# Exploring nanobody substitutions against an SseB domain protein

The target is the SseB protein C-terminal domain-containing protein from Arenimonas oryziterrae.

Target sequence: MSAEWEQLDRTAKSAMTAVLKKYRDVQCAYLLKRFDEGGVSHFTLSIVFDGEANSEAINAAISAFAGVAPPEKELEVLLLTPDLQRKVIAQAKAEPFYVRD

Starting nanobody, the binder, numbered sequentially: QVQLVESGGGSVQAGGSLRLSCAASGSTSTLRLLGWFRQAPGKEREGVAALNTRLGTTYYANSVKGRFTVSLDNAKNTVYLQMNSLKPEDTALYYCAAAKWSTEEMDRPSNYMYWGQGTQVTVSA

Folding the sequences together gives this model.
Amino acid sequence: MSAEWEQLDRTAKSAMTAVLKKYRDVQCAYLLKRFDEGGVSHFTLSIVFDGEANSEAINAAISAFAGVAPPEKELEVLLLTPDLQRKVIAQAKAEPFYVRD
Amino acid sequence: QVQLVESGGGSVQAGGSLRLSCAASGSTSTLRLLGWFRQAPGKEREGVAALNTRLGTTYYANSVKGRFTVSLDNAKNTVYLQMNSLKPEDTALYYCAAAKWSTEEMDRPSNYMYWGQGTQVTVSA
């Protein structure tokens, strides 16, 4: 059984990387997954900025996700503080899909 | 594109109550963070109360806890700030703000992408 969410995970990470690298104030990004009671996948972009949030970078990532996802899939976005980033890493064992050079 | 319009400001004596409203229009289904900020003359804008529309979590500044309540009417796309037991120190221009993302730092103005024009609240002794 090939999970549709695994294909979407790979293609979304690729599409979002292509746009996020254009924004120097994005330090790194994670794509977190959870599954609801019906087994439906939900995706959260968790993102770290050098300073203030850059809405242009976030909008670009949302659009990139929408370009590869089914129309009913929404991307949630979570801004990370240093404390929240540590929790995300510890609890989800998450690795960033994007890190700035 | 989201537009926010505040209403309900005015003058009241200390101990009184006011209810602020913020009507949201446009692409409102994507909003996740809704908040109230205030700015008194010569001071920095500060977070007053905020709510996450998906999780239902709230934020309140320590100075307003127990006196102010933020709420959302999804049917009207309107967020409210009920302000009770008002003090002269609550005098400020109050702003509604929104974002289409979540954050732990719900009190930081830089985490919000849409802003209303503000409504004045004046509390006399």

All structures and effects on binding are computed predictions, and none has been tested experimentally.

## Mutant 1: W101R

Could W101R give the binder a tighter hold on the target?

Result: No, the predicted hold is far looser. The binder's Trp101, in CDR3, rests against the target's helical Ser55 and Ile58 and strand residues Val77 and Leu79. With arginine, no reliable complex emerges. A flexible, charged side chain probably suits this largely hydrophobic patch much less than a broad aromatic ring does.

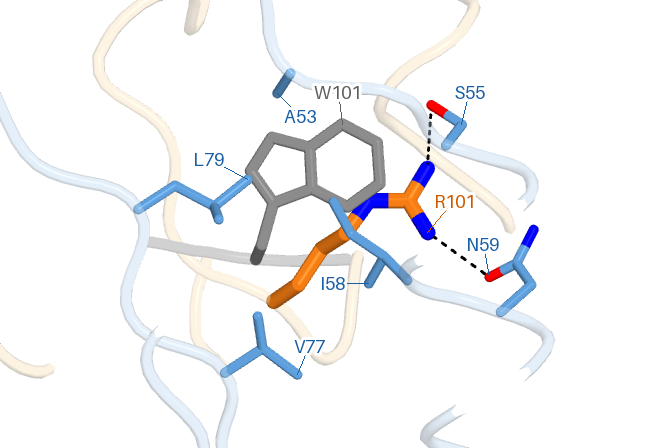
W101R, with the old side chain gray, the new one orange, and target residues including Ser55, Ile58, Val77 and Leu79 blue. In every panel, a dashed line is a polar contact in that particular model; a bond that most other predictions lack is treated as absent in the text.

## Mutant 2: R32S, E105R and S110R

Would this triple mutant be a stronger or a weaker candidate for binding?

Result: Much weaker, the prediction suggests. Originally, Arg32 in CDR1 forms salt bridges with the target's Glu74 and Glu76, while CDR3's Glu105 and Ser110 lie against the target's Thr81 and Glu52, respectively. The mutant's placement is uncertain. Losing the salt bridges could be costly, but the three effects cannot be separated.

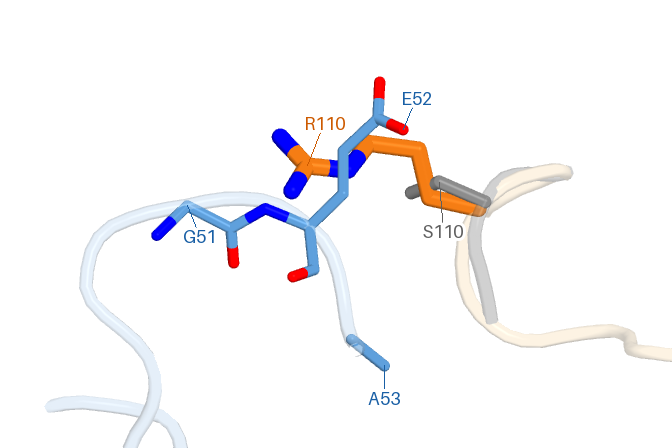
S110R near target Gly51, Glu52 and Ala53, with the mutant overlaid on the earlier design's pose.

## Mutant 3: S102G

Does S102G retain, exceed or fall short of the working design's binding?

Result: It is predicted to fall far short. The binder's Ser102 makes backbone-to-backbone hydrogen bonds with the target's Val77 and Leu79. Glycine has the same bonding groups, yet the mutant finds no dependable position. Its flexibility may make CDR3 harder to hold along the strand.

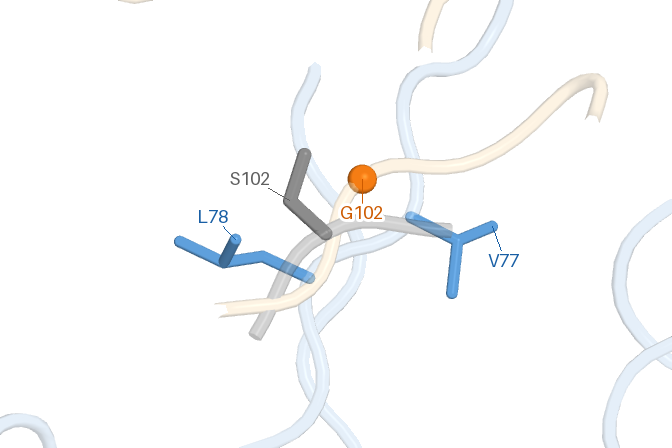
S102G beside target Val77 and Leu78.

## Mutant 4: R32L

Should R32L be avoided?

Result: Yes, predicted binding drops sharply. Leucine cannot reproduce the salt bridges from the binder's Arg32 to the target's Glu74 and Glu76, and no convincing complex forms. This acidic pair appears to need a positive partner.

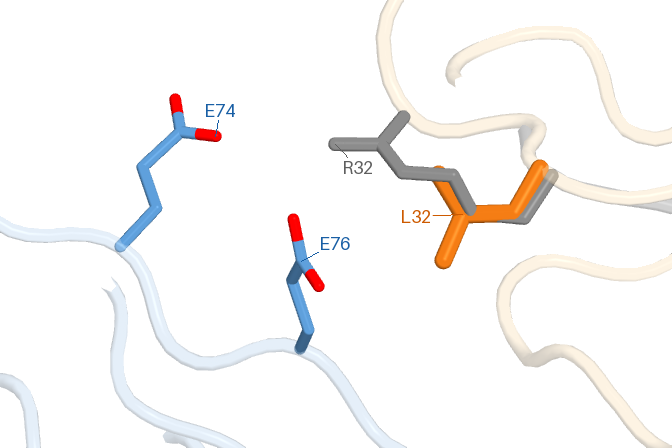
R32L beside target Glu74 and Glu76.

## Mutant 5: M113Q

What consequence does M113Q have for binding?

Result: Predicted binding becomes stronger. The binder's Met113, in CDR3, leans on the target's Ser55, whereas Gln113 hydrogen bonds to Asn59, a turn further along the helix. An amide likely suits this polar surface better than methionine. M113Q joins the working design.

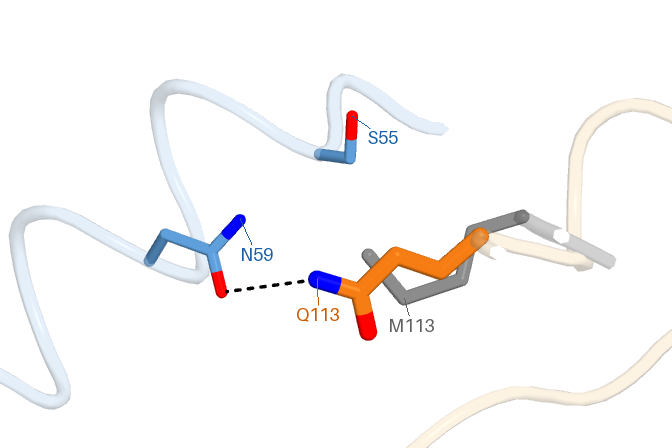
M113Q with target Ser55 and Asn59.

## Mutant 6: L34F, R108K and S110A

Could L34F, R108K and S110A together tighten the hold?

Result: No, the modeled hold stays similar. Binder position 34, in CDR1, makes no lasting target contact with either side chain. In CDR3, Lys108 loses arginine's faint contact with the target's Glu52. Ala110 still sits against Glu52 but lacks the hydrogen bond that Ser110 makes in the working design. That bond seems dispensable, though the substitutions could offset one another. None is kept.

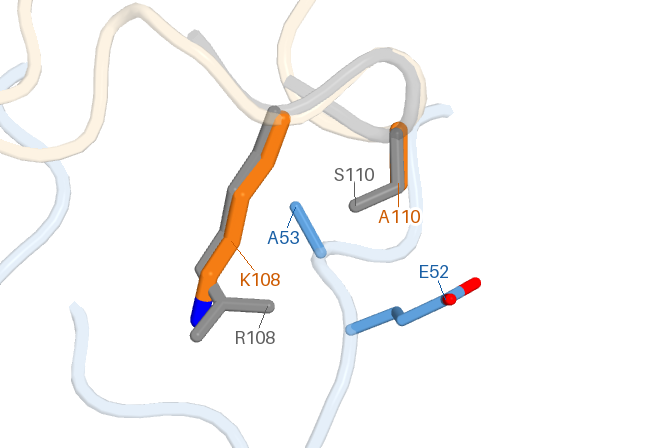
S110A and R108K near target Glu52 and Ala53.

## Mutant 7: N111S

Would N111S make a stronger or a weaker candidate?

Result: Much weaker, according to the prediction. The binder's Asn111, in CDR3, fits against the target's Leu79, and serine loses that contact. The shorter side chain probably cannot reach, which suggests that even a polar residue can matter for its shape.

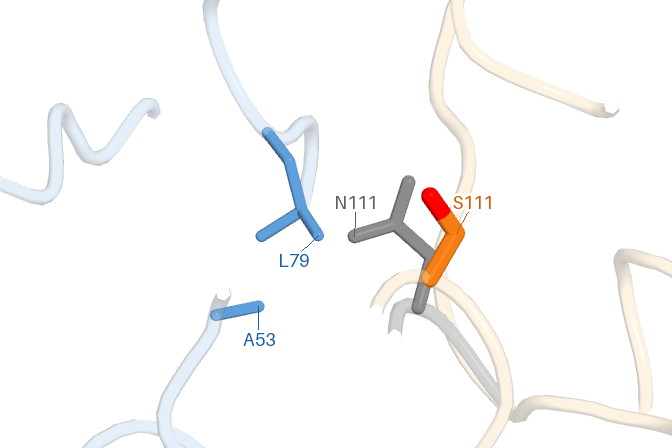
N111S near target Ala53 and Leu79.

## Mutant 8: K100P

Does K100P retain, exceed or fall short of the working design's binding?

Result: Its computed binding falls far short. The binder's Lys100 only grazes the target's Asn59, yet the proline mutant cannot be placed reliably. So small a contact hardly explains the loss. Proline restricts the backbone and, in this sequence, may alter how CDR3 presents neighboring Trp101.

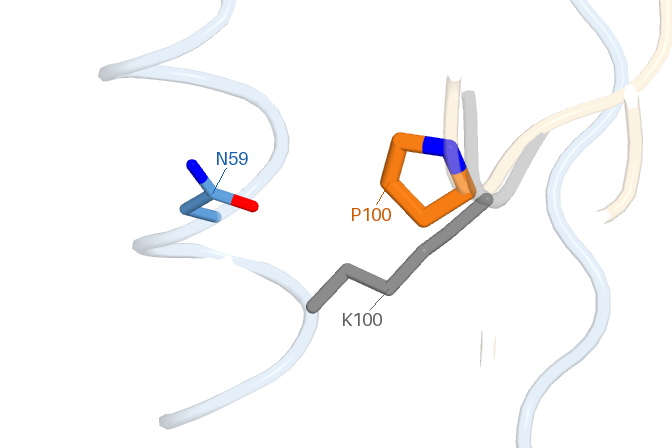
K100P near target Asn59.

## Mutant 9: R108K

Should R108K be avoided?

Result: Not necessarily, as it is predicted to be neutral. The binder's Arg108 brushes the target's Glu52, while lysine keeps the positive charge without a persistent contact. That light touch apparently adds little. The working design keeps arginine.

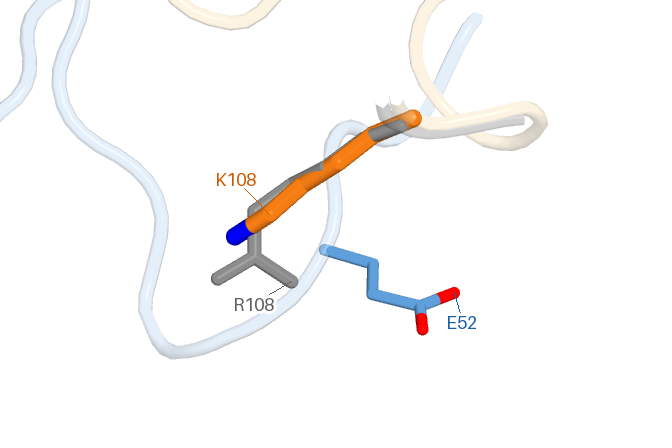
R108K near target Glu52.

## Mutant 10: T30S, K100P and S110A

What do T30S, K100P and S110A together do to binding?

Result: Predicted binding becomes much weaker. In the working design, CDR1's Thr30 and CDR3's Lys100 skim the target's Glu74 and Asn59, respectively, and Ser110 hydrogen bonds to Glu52. The mutant has no well-defined binding position. It resembles K100P alone, so the two added substitutions offer no rescue.

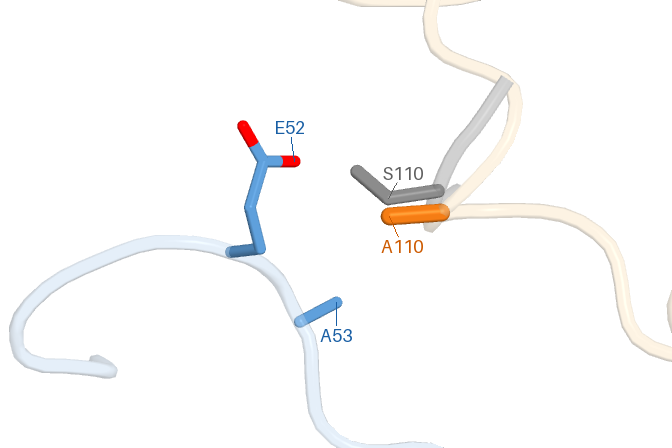
S110A near target Glu52 and Ala53.

## Mutant 11: R108L

Could R108L give the binder a tighter hold?

Result: No, a far looser hold is expected. The binder's Arg108 has only marginal contact with the target's Glu52, but leucine leaves the complex unresolved. Since lysine is tolerated, positive charge or polarity beside this acidic loop may matter more than direct contact.

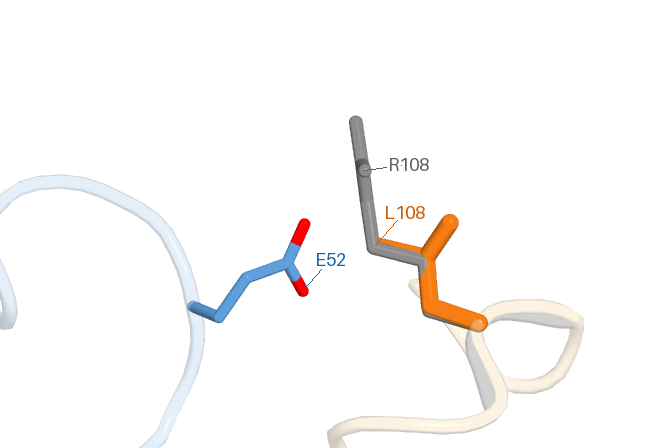
R108L near target Glu52, with the mutant overlaid on the earlier design's pose.

## Mutant 12: W101Y, T103D and S110F

Would this trio of CDR3 substitutions make a stronger or a weaker candidate?

Result: Far weaker, in the prediction. Tyrosine shrinks the ring covering the target's Ile58, Val77 and Leu79. Aspartate puts a charge where the binder's Thr103 meets Leu79, and phenylalanine adds bulk where Ser110 bonds to the target's Glu52. No trustworthy complex results, and any of the three could contribute.

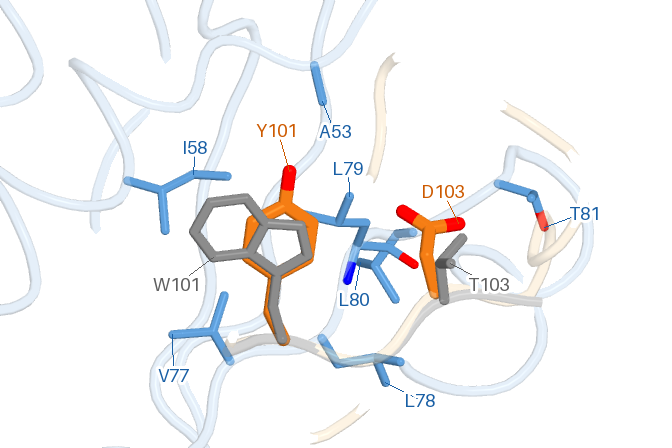
W101Y and T103D near target Ile58, Val77, Leu79 and Thr81, overlaid on the earlier design's pose.

## Mutant 13: L34F, K100P and S110A

Does this combination retain, exceed or fall short of the working design's binding?

Result: It is predicted to exceed it. The binder's Phe34, like leucine before it, has no regular target contact. Pro100 gives up lysine's slight contact with the target's Asn59, and Ala110 stays against Glu52 without a hydrogen bond.

These contacts do not explain the gain. Both earlier Pro100 mutants lack Phe34 and fare badly, while Phe34 and Ala110 with Lys108 are neutral. Phe34 may therefore help the binder accommodate proline. All three substitutions enter the working design.

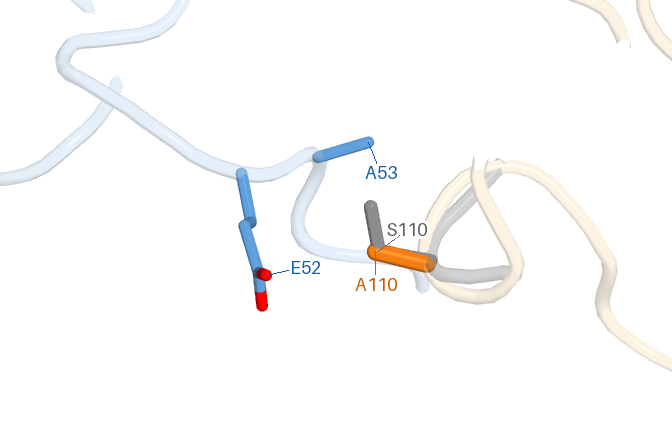
S110A beside target Glu52 and Ala53.

## Mutant 14: R108K

Should R108K be avoided in the updated working design?

Result: Not necessarily, since predicted binding is about the same. The binder's Arg108 now lightly touches the target's Gly51 and Glu52, and lysine maintains neither contact. Preserving the charge again seems sufficient. Arginine stays.

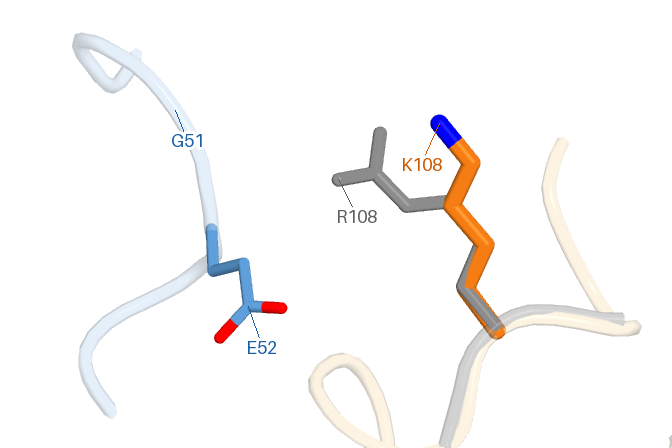
R108K near target Gly51 and Glu52.

## Mutant 15: W101V, T103V and E105L

What consequence do W101V, T103V and E105L have for binding?

Result: Modeled binding becomes far weaker. The substitutions replace Trp101 on the target's hydrophobic patch, Thr103 against its Leu79 and Glu105 against its Thr81, and the binder no longer docks convincingly. Valine's inability to cover tryptophan's footprint is a plausible cause, though not an isolated one.

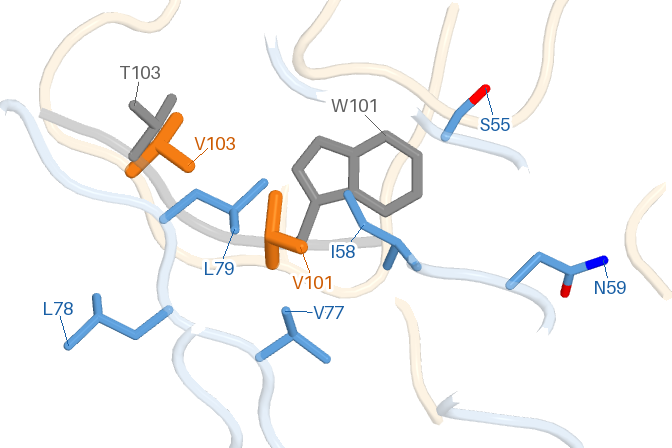
W101V and T103V near target Ser55, Ile58, Val77 and Leu79.

## Mutant 16: T30S

Could T30S tighten the hold on the target?

Result: No, the predicted hold is looser. Neither threonine nor serine at binder position 30 contacts the target consistently in this design, so the contacts offer no explanation. Removing the methyl group might affect CDR1's shape here.

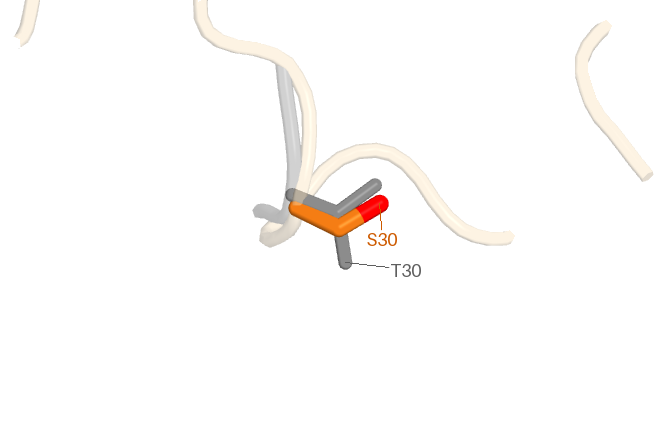
T30S, with no target residue close enough to be drawn.

## Mutant 17: T30S, N52S and M106L

Would T30S with N52S and M106L make a stronger or a weaker candidate?

Result: Stronger, the prediction suggests. These binder positions, in CDR1, CDR2 and CDR3 respectively, have no sustained target contact before or after. Elsewhere, however, the binder's Leu55 in CDR2 gains a hydrophobic contact with the target's Leu78, perhaps through a loop adjustment. Because T30S alone is unfavorable, the benefit likely depends on N52S, M106L or both. The working design takes all three.

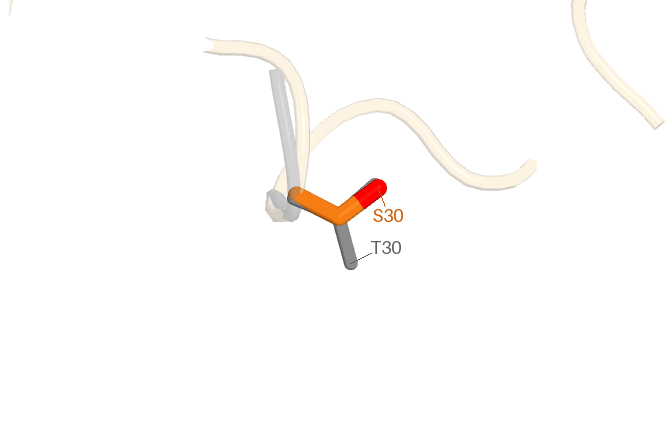
T30S, with no target residue near enough to appear.

## Mutant 18: W101M

Does W101M retain, exceed or fall short of the working design's binding?

Result: It is expected to fall far short. The binder's Trp101 still spans the target's Ser55, Ile58, Val77 and Leu79, and methionine yields no credible complex. Hydrophobicity alone seems insufficient. Together with the other replacements here, this points to the size and flat shape of tryptophan's ring.

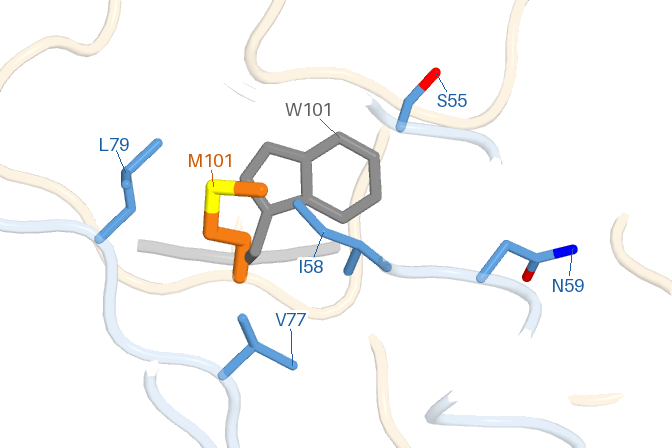
W101M with target Ser55, Ile58, Val77 and Leu79.

## Mutant 19: R32N, E104R and A110Y

Should the combination of R32N, E104R and A110Y be avoided?

Result: Yes, computed binding drops steeply. Asparagine removes the charge that pairs with the target's Glu74 and Glu76. Arginine replaces the binder's Glu104, which hydrogen bonds to the target's Thr81 and rests on Leu84, while tyrosine may crowd the target's Glu52. The mutant's position is uncertain, and no single substitution can be blamed.

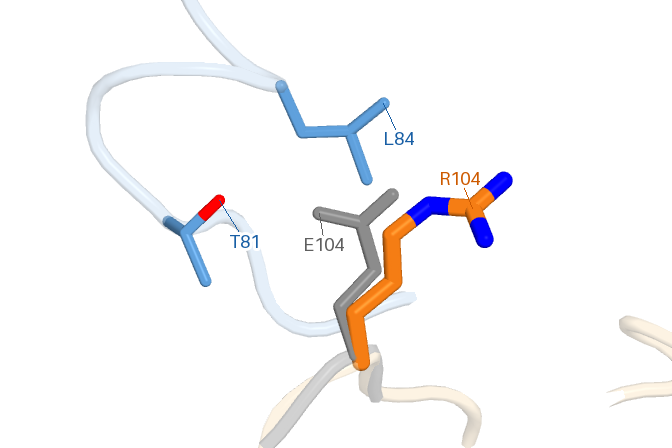
E104R near target Thr81 and Leu84, with the mutant overlaid on the earlier design's pose.

## The final design

The best design is mutant 17, carrying T30S, L34F, N52S, K100P, M106L, S110A and M113Q. Its interface is modeled with confidence, and its predicted binding is far better than the starting nanobody's.

Final sequence: QVQLVESGGGSVQAGGSLRLSCAASGSTSSLRLFGWFRQAPGKEREGVAALSTRLGTTYYANSVKGRFTVSLDNAKNTVYLQMNSLKPEDTALYYCAAAPWSTEELDRPANYQYWGQGTQVTVSA

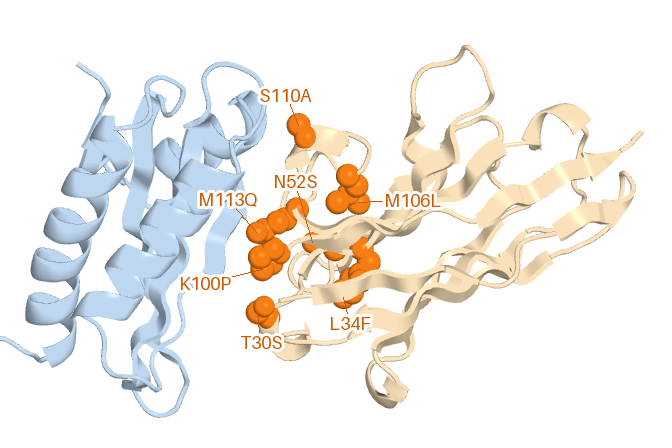
The final complex, with the target pale blue, the binder pale orange and side chains that differ from the start as orange spheres.

## What this target wants from a binder

The predictions favor a CDR3 that lies along the target's strand from Val77 to Leu79. Trp101 supplies a large aromatic surface between strand and helix, Ser102 pairs with the backbone, and Thr103 and Asn111 fit against the target's Leu79. The binder's Glu104 and Glu105 meet the target's Thr81, although neither is tested alone.

Around this core, positive side chains are favored opposite acidic ones. The binder's Arg32 pairs with Glu74 and Glu76, Arg54 with Glu76, and Arg108 with Glu52 in the final design. The binder also offers an amide, Gln113, to the target's Asn59 and a hydrophobic Leu55 to its Leu78. Small residues work at binder position 110, while bulky ones appear only in poorly faring combinations.

The predictions argue against replacing the binder's Trp101, removing the charge at 32, or placing glycine at 102, leucine at 108 or serine at 111. Pro100 and Ser30 are unfavorable alone yet belong to improved combinations, so they are best kept with the substitutions that accompany them.